Side-chain changes in a nanobody against a Thermoprotei nucleotidyltransferase domain

The surface that the nanobody covered was mostly helical, with a stretch of strand alongside, and it mixed nonpolar side chains with charged ones, many of them acidic. It belonged to a polymerase beta nucleotidyltransferase domain-containing protein from Thermoprotei. Nothing was measured in the lab: the structures were computed, and each effect was judged from a model's assessment of the predicted interface.

Target sequence: MASARWCPLSEVETFRRLVKERLGSRVLVLTLFGSRAEGRSTAASDVDVAVLPAGGGVEERLALACDVAELASRAFGVPEDRVDIVFLDDESLPIELLFKAVAKGVLIYCRDAELYRDLRLRVTSEYLDFRVFKEKLGLTQAYLRALRRDLVGEGRGAAKGH

Starting nanobody (VHH) sequence: QVQLVESGGGLVQAGGSLRLSCGASGTTFIPRYMGWYRQASGKQRELVASILINGQAFYADSVKGRFTISRDNAKNTVYLQMNSLKPEDTAVYYCKALIGDIDDYEDYWGQGTQVTVSS

Here is the predicted structure of the unmutated complex.
Amino acid sequence: MASARWCPLSEVETFRRLVKERLGSRVLVLTLFGSRAEGRSTAASDVDVAVLPAGGGVEERLALACDVAELASRAFGVPEDRVDIVFLDDESLPIELLFKAVAKGVLIYCRDAELYRDLRLRVTSEYLDFRVFKEKLGLTQAYLRALRRDLVGEGRGAAKGH
Amino acid sequence: QVQLVESGGGLVQAGGSLRLSCGASGTTFIPRYMGWYRQASGKQRELVASILINGQAFYADSVKGRFTISRDNAKNTVYLQMNSLKPEDTAVYYCKALIGDIDDYEDYWGQGTQVTVSS
Repeated sequence: MASARWCPLSEVETFRRLVKERLGSRVLVLTLFGSRAEGRSTAASDVDVAVLPAGGGVEERLALACDVAELASRAFGVPEDRVDIVFLDDESLPIELLFKAVAKGVLIYCRDAELYRDLRLRVTSEYLDFRVFKEKLGLTQAYLRALRRDLVGEGRGAAKGH
Repeated sequence: QVQLVESGGGLVQAGGSLRLSCGASGTTFIPRYMGWYRQASGKQRELVASILINGQAFYADSVKGRFTISRDNAKNTVYLQMNSLKPEDTAVYYCKALIGDIDDYEDYWGQGTQVTVSS
């Protein structure tokens, strides 16, 4: 009889409604990511939210983060301190996290569908470029290890050719 | 009535450390964020660091890697650990707290504590 309170789609739709009603003028994009977006959450799971603000300085961003945390707390029934907020325009954000939040995340709100689509395409392209770069760096390091073995002869656990 | 009380300021030599504290009293609510601003003589007040109720912290570029903000929600207290202090960190440091919810909140400010870094 009371099992409906465990339905993830009901909580997500509640969050979508609250964000649209209360934050629509302050947000360009808002996504849910992490375990709740991937369908593997429990009642104990954190709520991970990514936000692209419509504008404003640091003060408006801090207030927005607080308001997002409160609305997510209401929608998912978690304490406000269990809501983690990421700003999508934070230049220090690792590309892996940005990709997880935007491309793998569940869309909660966007002001403009074309904006969101373009953001997803850009983030995906940058992530794929990063993956290629990491692979090339790994090849260089493998080459350097092989070069050292050929020139010096290292005794322990020498790797075979790959 | 909500009051913010800063402590821990003082005179320190360059390269030294100080730890500021600010307690919020007169409220049963946990501040939604707390933070530190500073104002050097003849300059505008600037954000130094802030921390949300969930522990997420934000820093001005000028203090990243040197300052650490933390909070104790049970005591409604925020701390600023200031390491590797420089003369340009000399300022009055103000505590700020946001108290309330999305429908009705206010900013509260402390009286300020002087930090002086001598060369």

Residues are numbered sequentially along each chain, with no antibody numbering scheme. In the starting model, the binder's CDR1 lay over target C66, and its CDR2 ran from target L62 to the strand around I85. CDR3 reached target R22, E70 and L71, while framework residues met target V58 and E59. Each design was made from the best design so far and compared with it.

The first design combined R32K in CDR1 with Q56I in CDR2 and was a poorer predicted binder. Binder R32 had formed a hydrogen bond to the backbone of target C66 and salt bridges with D67, E70 and E80. Lysine kept the bridges to E70 and E80 but lost the D67 bridge and the backbone bond. Isoleucine at 56 still touched target I85, but gave up the glutamine's hydrogen bond to that residue's backbone and its contact with D84. Binder Y105 gained a hydrogen bond to target D67. Either substitution could have caused the decline, and neither was kept.

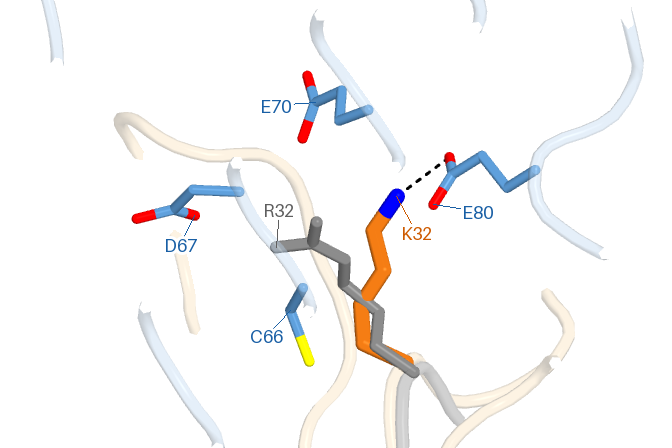
R32K is shown with the old side chain in gray, the new one in orange, and target C66, D67, E70 and E80 in blue. Dashes in these pictures mark polar contacts in a single prediction; a bond that most other predictions lack is treated as absent in the text.

Y105L, in CDR3, was predicted to diminish binding sharply. The tyrosine had only grazed target A63 and D67, yet with leucine the model could not place the nanobody reliably. Leucine offers nothing polar to a nearby aspartate, but such faint original contacts did not explain so large an effect.

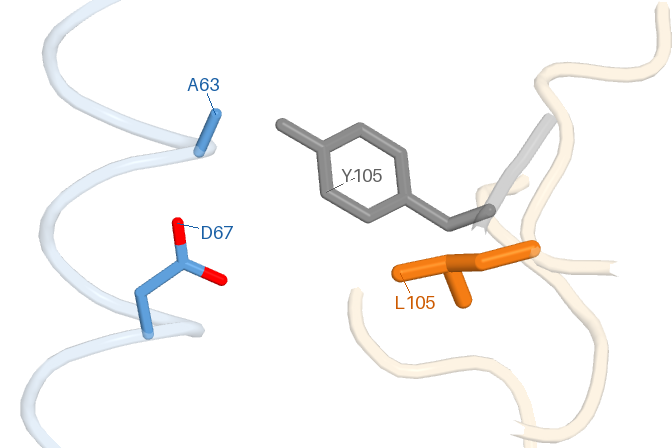
Y105L is shown near target A63 and D67, with the variant laid onto the earlier design's pose.

With L52F in CDR2, the nanobody was less likely to bind, by the model. The leucine had sat lightly against target L62, A65 and C66, and phenylalanine pressed more fully on all of them. However, binder Y33 lost its hydrogen bond to target E59. The ring may have been too bulky to fit against the helix without disturbing its neighbors, so the added contact was no gain.

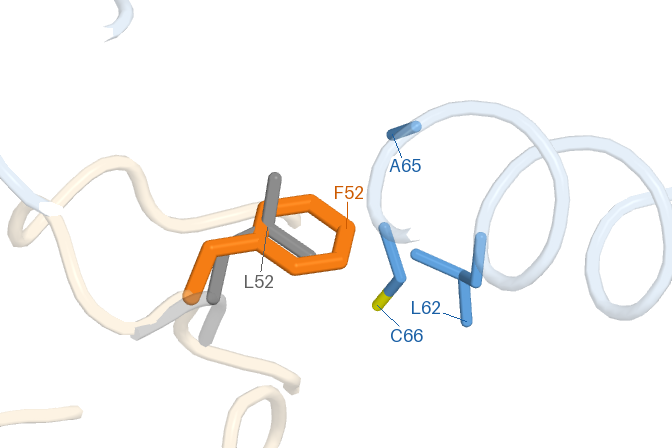
L52F is shown beside target L62, A65 and C66.

D101S, in CDR3, left predicted binding about the same. The aspartate had been close to target E70, another negative charge, and serine removed that pairing while only brushing the glutamate. Binder R32 also lost its salt bridge with target D67. Either the repulsion was minor or the two changes offset each other. The starting nanobody remained the best design so far.

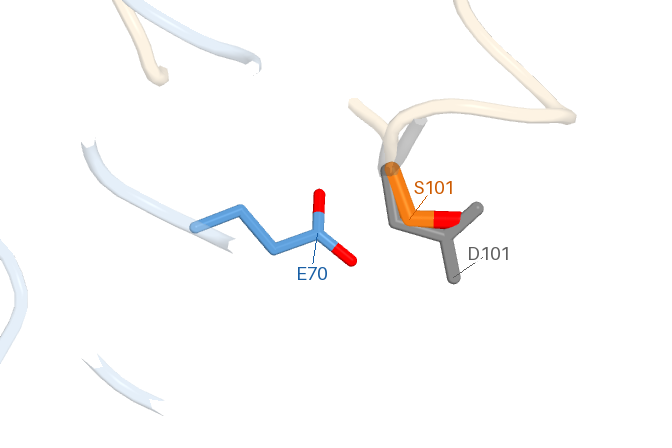
D101S is shown next to target E70.

D103G, also in CDR3, made a much poorer predicted binder. The aspartate had formed a salt bridge with target R22, whereas glycine made no lasting contact. Binder I102 came away from R22 as well, and in CDR2, I53 and N54 lost contact with target E80 and D81, respectively. The salt bridge probably anchored this edge of the interface, and glycine's flexibility may have loosened the loop further.

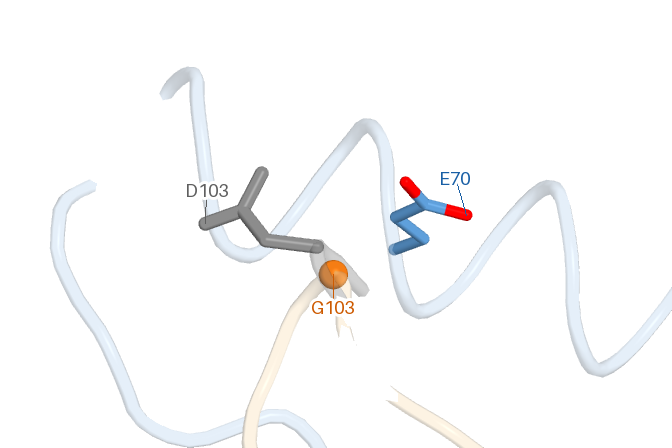
D103G is shown with target E70, the old binder being laid onto the new pose.

Q56M was predicted to boost binding. Methionine gave up the glutamine's contact with target D84 and its hydrogen bond to the I85 backbone, and lay against A65, I85 and F87. Binder L52 settled onto target L62 and A65, and binder L47 onto E59. The gain came despite the loss of the R32 salt bridge to target D67 and of the bonds from binder Y33 and K96 to target E59. A long, flexible, nonpolar side chain seemed to suit this hydrophobic patch, where the shorter, branched isoleucine had reached only I85. This became the best design so far.

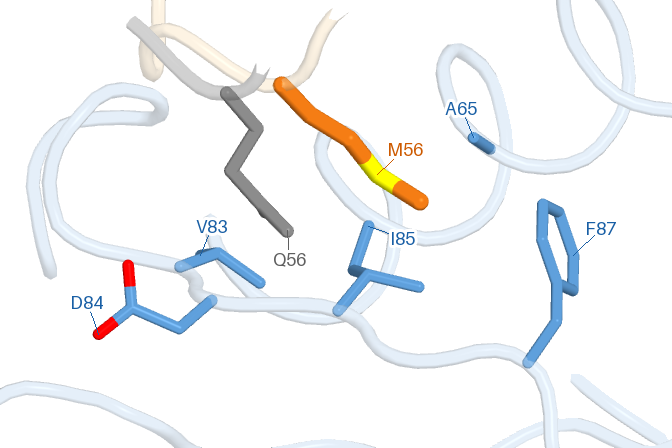
Q56M is shown among target A65, V83, D84, I85 and F87.

Adding I53R in CDR2 and Y105R in CDR3 together gave a better predicted binder. Isoleucine at 53 had simply rested against target E80, and arginine kept that contact while adding a salt bridge. At 105, where tyrosine no longer had a consistent partner, arginine formed salt bridges with target D67 and E70. Binder R32 lost its hydrogen bond to the C66 backbone. Both new positive charges complemented the acidic surface, which plausibly explained the gain, although their separate shares were unknown. Both were carried forward with Q56M.

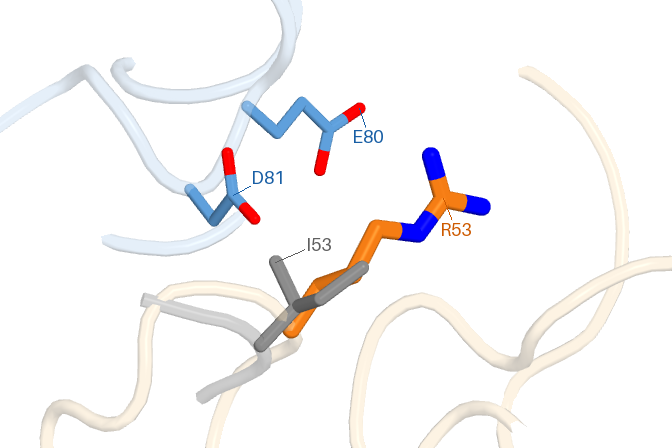
I53R is shown beside target E80 and D81.

The pair F58Y and Y59L, in CDR2, left the nanobody far less likely to bind, by the model. Binder F58 had spread across target V58, R61, L62, A65 and F87, but tyrosine reached only V58 and L62. Binder Y59 had just skimmed target V58, and leucine there had no regular partner. Binder L47 and S50 lost contact with target E59 and L62, respectively, and binder R105 came near the like charge of target R26. The added hydroxyl at 58 may have fitted badly in a largely nonpolar site, but Y59L could also have contributed. Both were dropped.

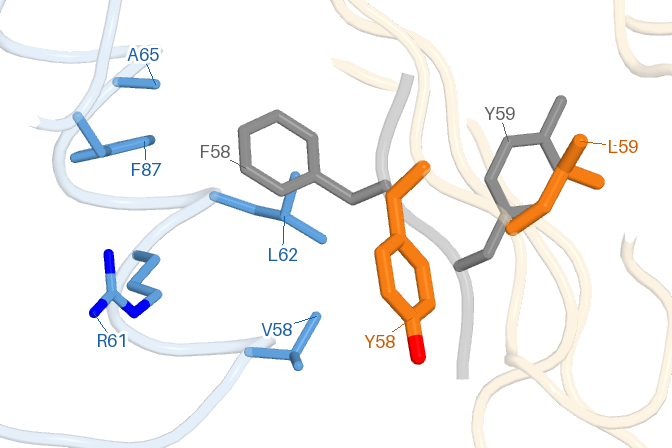
F58Y and Y59L are shown with target V58, R61, L62, A65 and F87.

R32K, this time alone, was predicted to diminish binding greatly. Like arginine, lysine touched target C66 and formed salt bridges with E70 and E80, though its close packing shifted from E70 to E80. Farther away, binder F58 lost target V58 and R61, binder L47 lost E59, and binder R105 approached target R26. A restored salt bridge from binder K96 to target E59 and a contact from binder L98 to C66 did not compensate. Charge alone appeared insufficient here, and arginine's broad, flat guanidinium group may have held the nanobody at a more favorable angle.

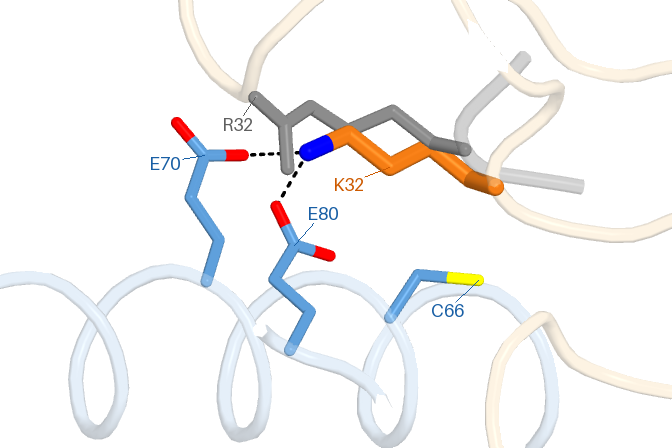
R32K is shown with target C66, E70 and E80.

D101T made no real difference to predicted binding. Like serine, threonine removed the negative charge near target E70 and made only glancing contact with it. Elsewhere, binder R53 lost its salt bridge with target E80, and binder R105 moved near target R26. The substitution was not retained.

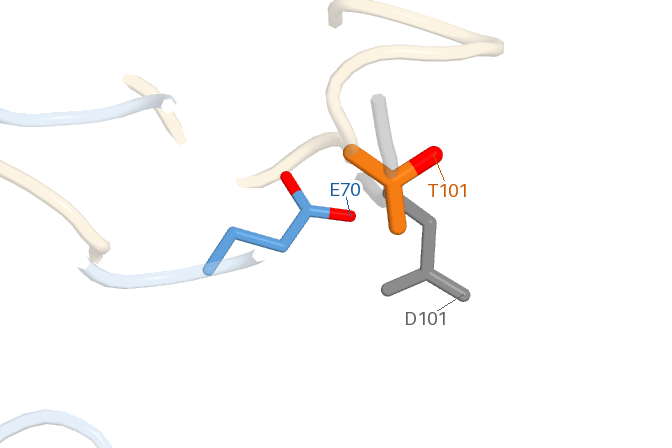
D101T is shown next to target E70.

With N54E in CDR2, the design was a far poorer predicted binder. The asparagine had lain against target D81 and formed a hydrogen bond to the backbone of V83. With glutamate, the model found no dependable arrangement of the complex, so the new contacts were unknown. A longer, negative side chain would probably be repelled by target E80 and D81, and it could not donate a hydrogen bond as the amide could.

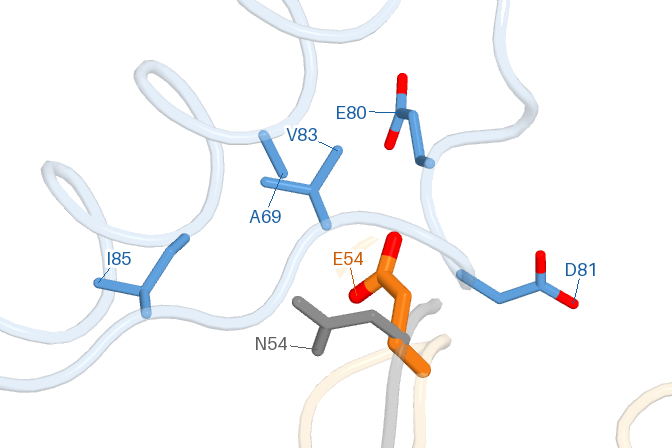
N54E is shown among target A69, E80, D81, V83 and I85.

L98V, in CDR3, made the nanobody more likely to bind, by the model. Leucine had been only marginally in contact with target C66, and the shorter valine had no persistent contact with the target. The contacts did not explain the gain, though a β-branched residue may have supported the strand leading into the loop. V98 joined M56, R53 and R105 in the best design so far.

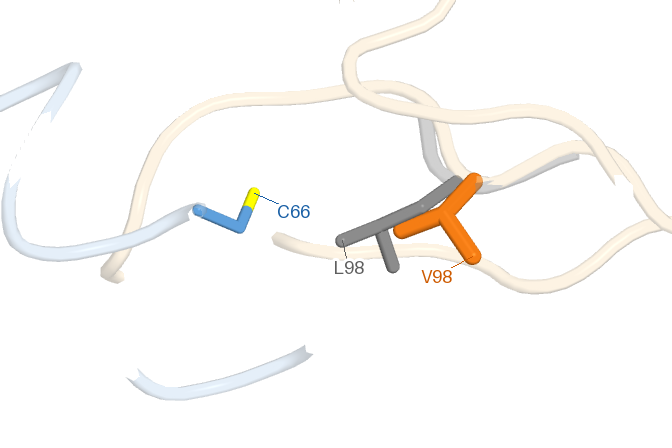
L98V is shown near target C66.

L52Y was predicted to diminish binding severely. Leucine had by then been seated on target L62, A65 and C66. Tyrosine kept C66 but left the other two, reaching instead to A69 and forming a hydrogen bond with E80. Binder M56 lost target F87, and binder F58 lost target V58. As with phenylalanine, an aromatic ring seemed too large for this spot, and the new hydrogen bond did not make up for the disturbed packing.

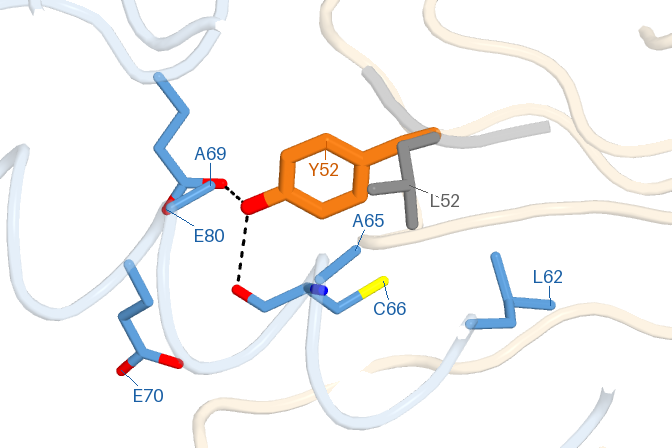
L52Y is shown with target L62, A65, C66, A69, E70 and E80.

F58I gave a poorer predicted binder. Isoleucine retained only target L62, losing the phenylalanine's contacts with V58, R61, A65 and F87, although binder L47 gained contact with L62. Being hydrophobic was apparently not enough, and the site seemed to need the breadth of the phenyl ring.

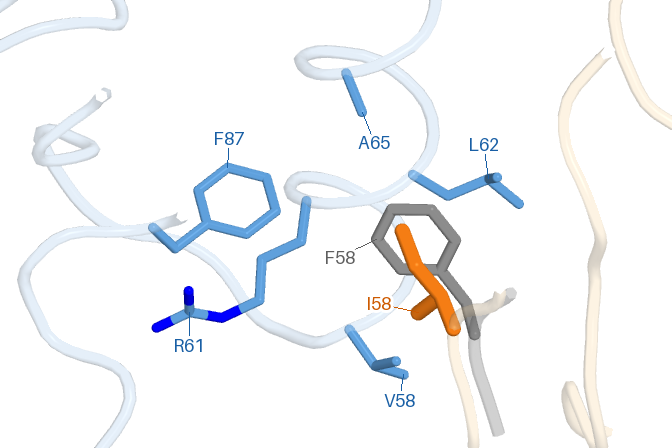
F58I is shown with target V58, R61, L62, A65 and F87.

Predicted binding was essentially unchanged by D101P. Proline removed the like charge beside target E70 and made only slight contact, as serine and threonine had. The loop seemed to tolerate even this constrained residue, but the aspartate stayed.

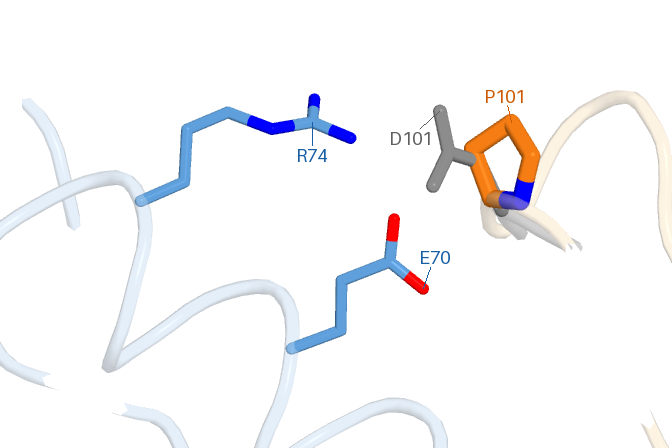
D101P is shown near target E70 and R74.

The best design overall carried I53R, Q56M, L98V and Y105R. It was a far better predicted binder than the starting nanobody, and its interface was modelled with confidence.

Final nanobody sequence: QVQLVESGGGLVQAGGSLRLSCGASGTTFIPRYMGWYRQASGKQRELVASILRNGMAFYADSVKGRFTISRDNAKNTVYLQMNSLKPEDTAVYYCKAVIGDIDDREDYWGQGTQVTVSS

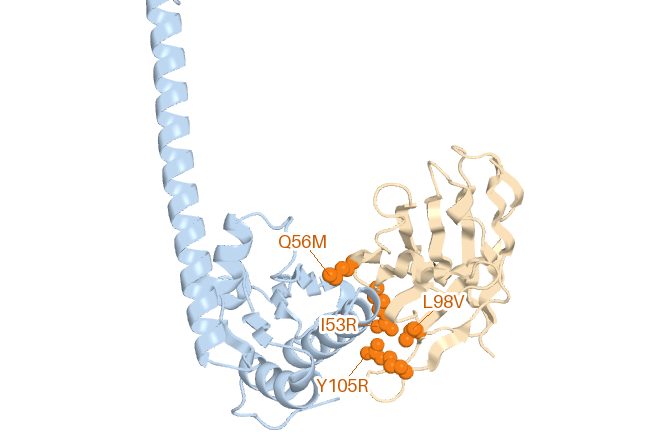
The whole final complex is shown with the target in pale blue, the binder in pale orange, and the side chains that differ from the start as orange spheres.

On the hydrophobic patch formed by target V58, L62, A65, I85 and F87, the predictions favored closely fitting nonpolar side chains: leucine at binder position 52, a flexible methionine at 56 and phenylalanine at 58. Facing the acidic target residues D67, E70 and E80, they favored arginine at binder 32, and at 53 and 105 as a pair. They also favored a neutral amide at binder 54 for the target V83 backbone, an aspartate at 103 for target R22, and valine over leucine at 98. Binder Y33, Y37, L47, S50 and I102 contributed contacts as well but were never varied, while position 101 accepted every replacement tried without benefit. The predictions argued against aromatic rings at 52, a smaller aliphatic residue at 58, lysine at 32, an acid at 54, glycine at 103 and leucine at 105.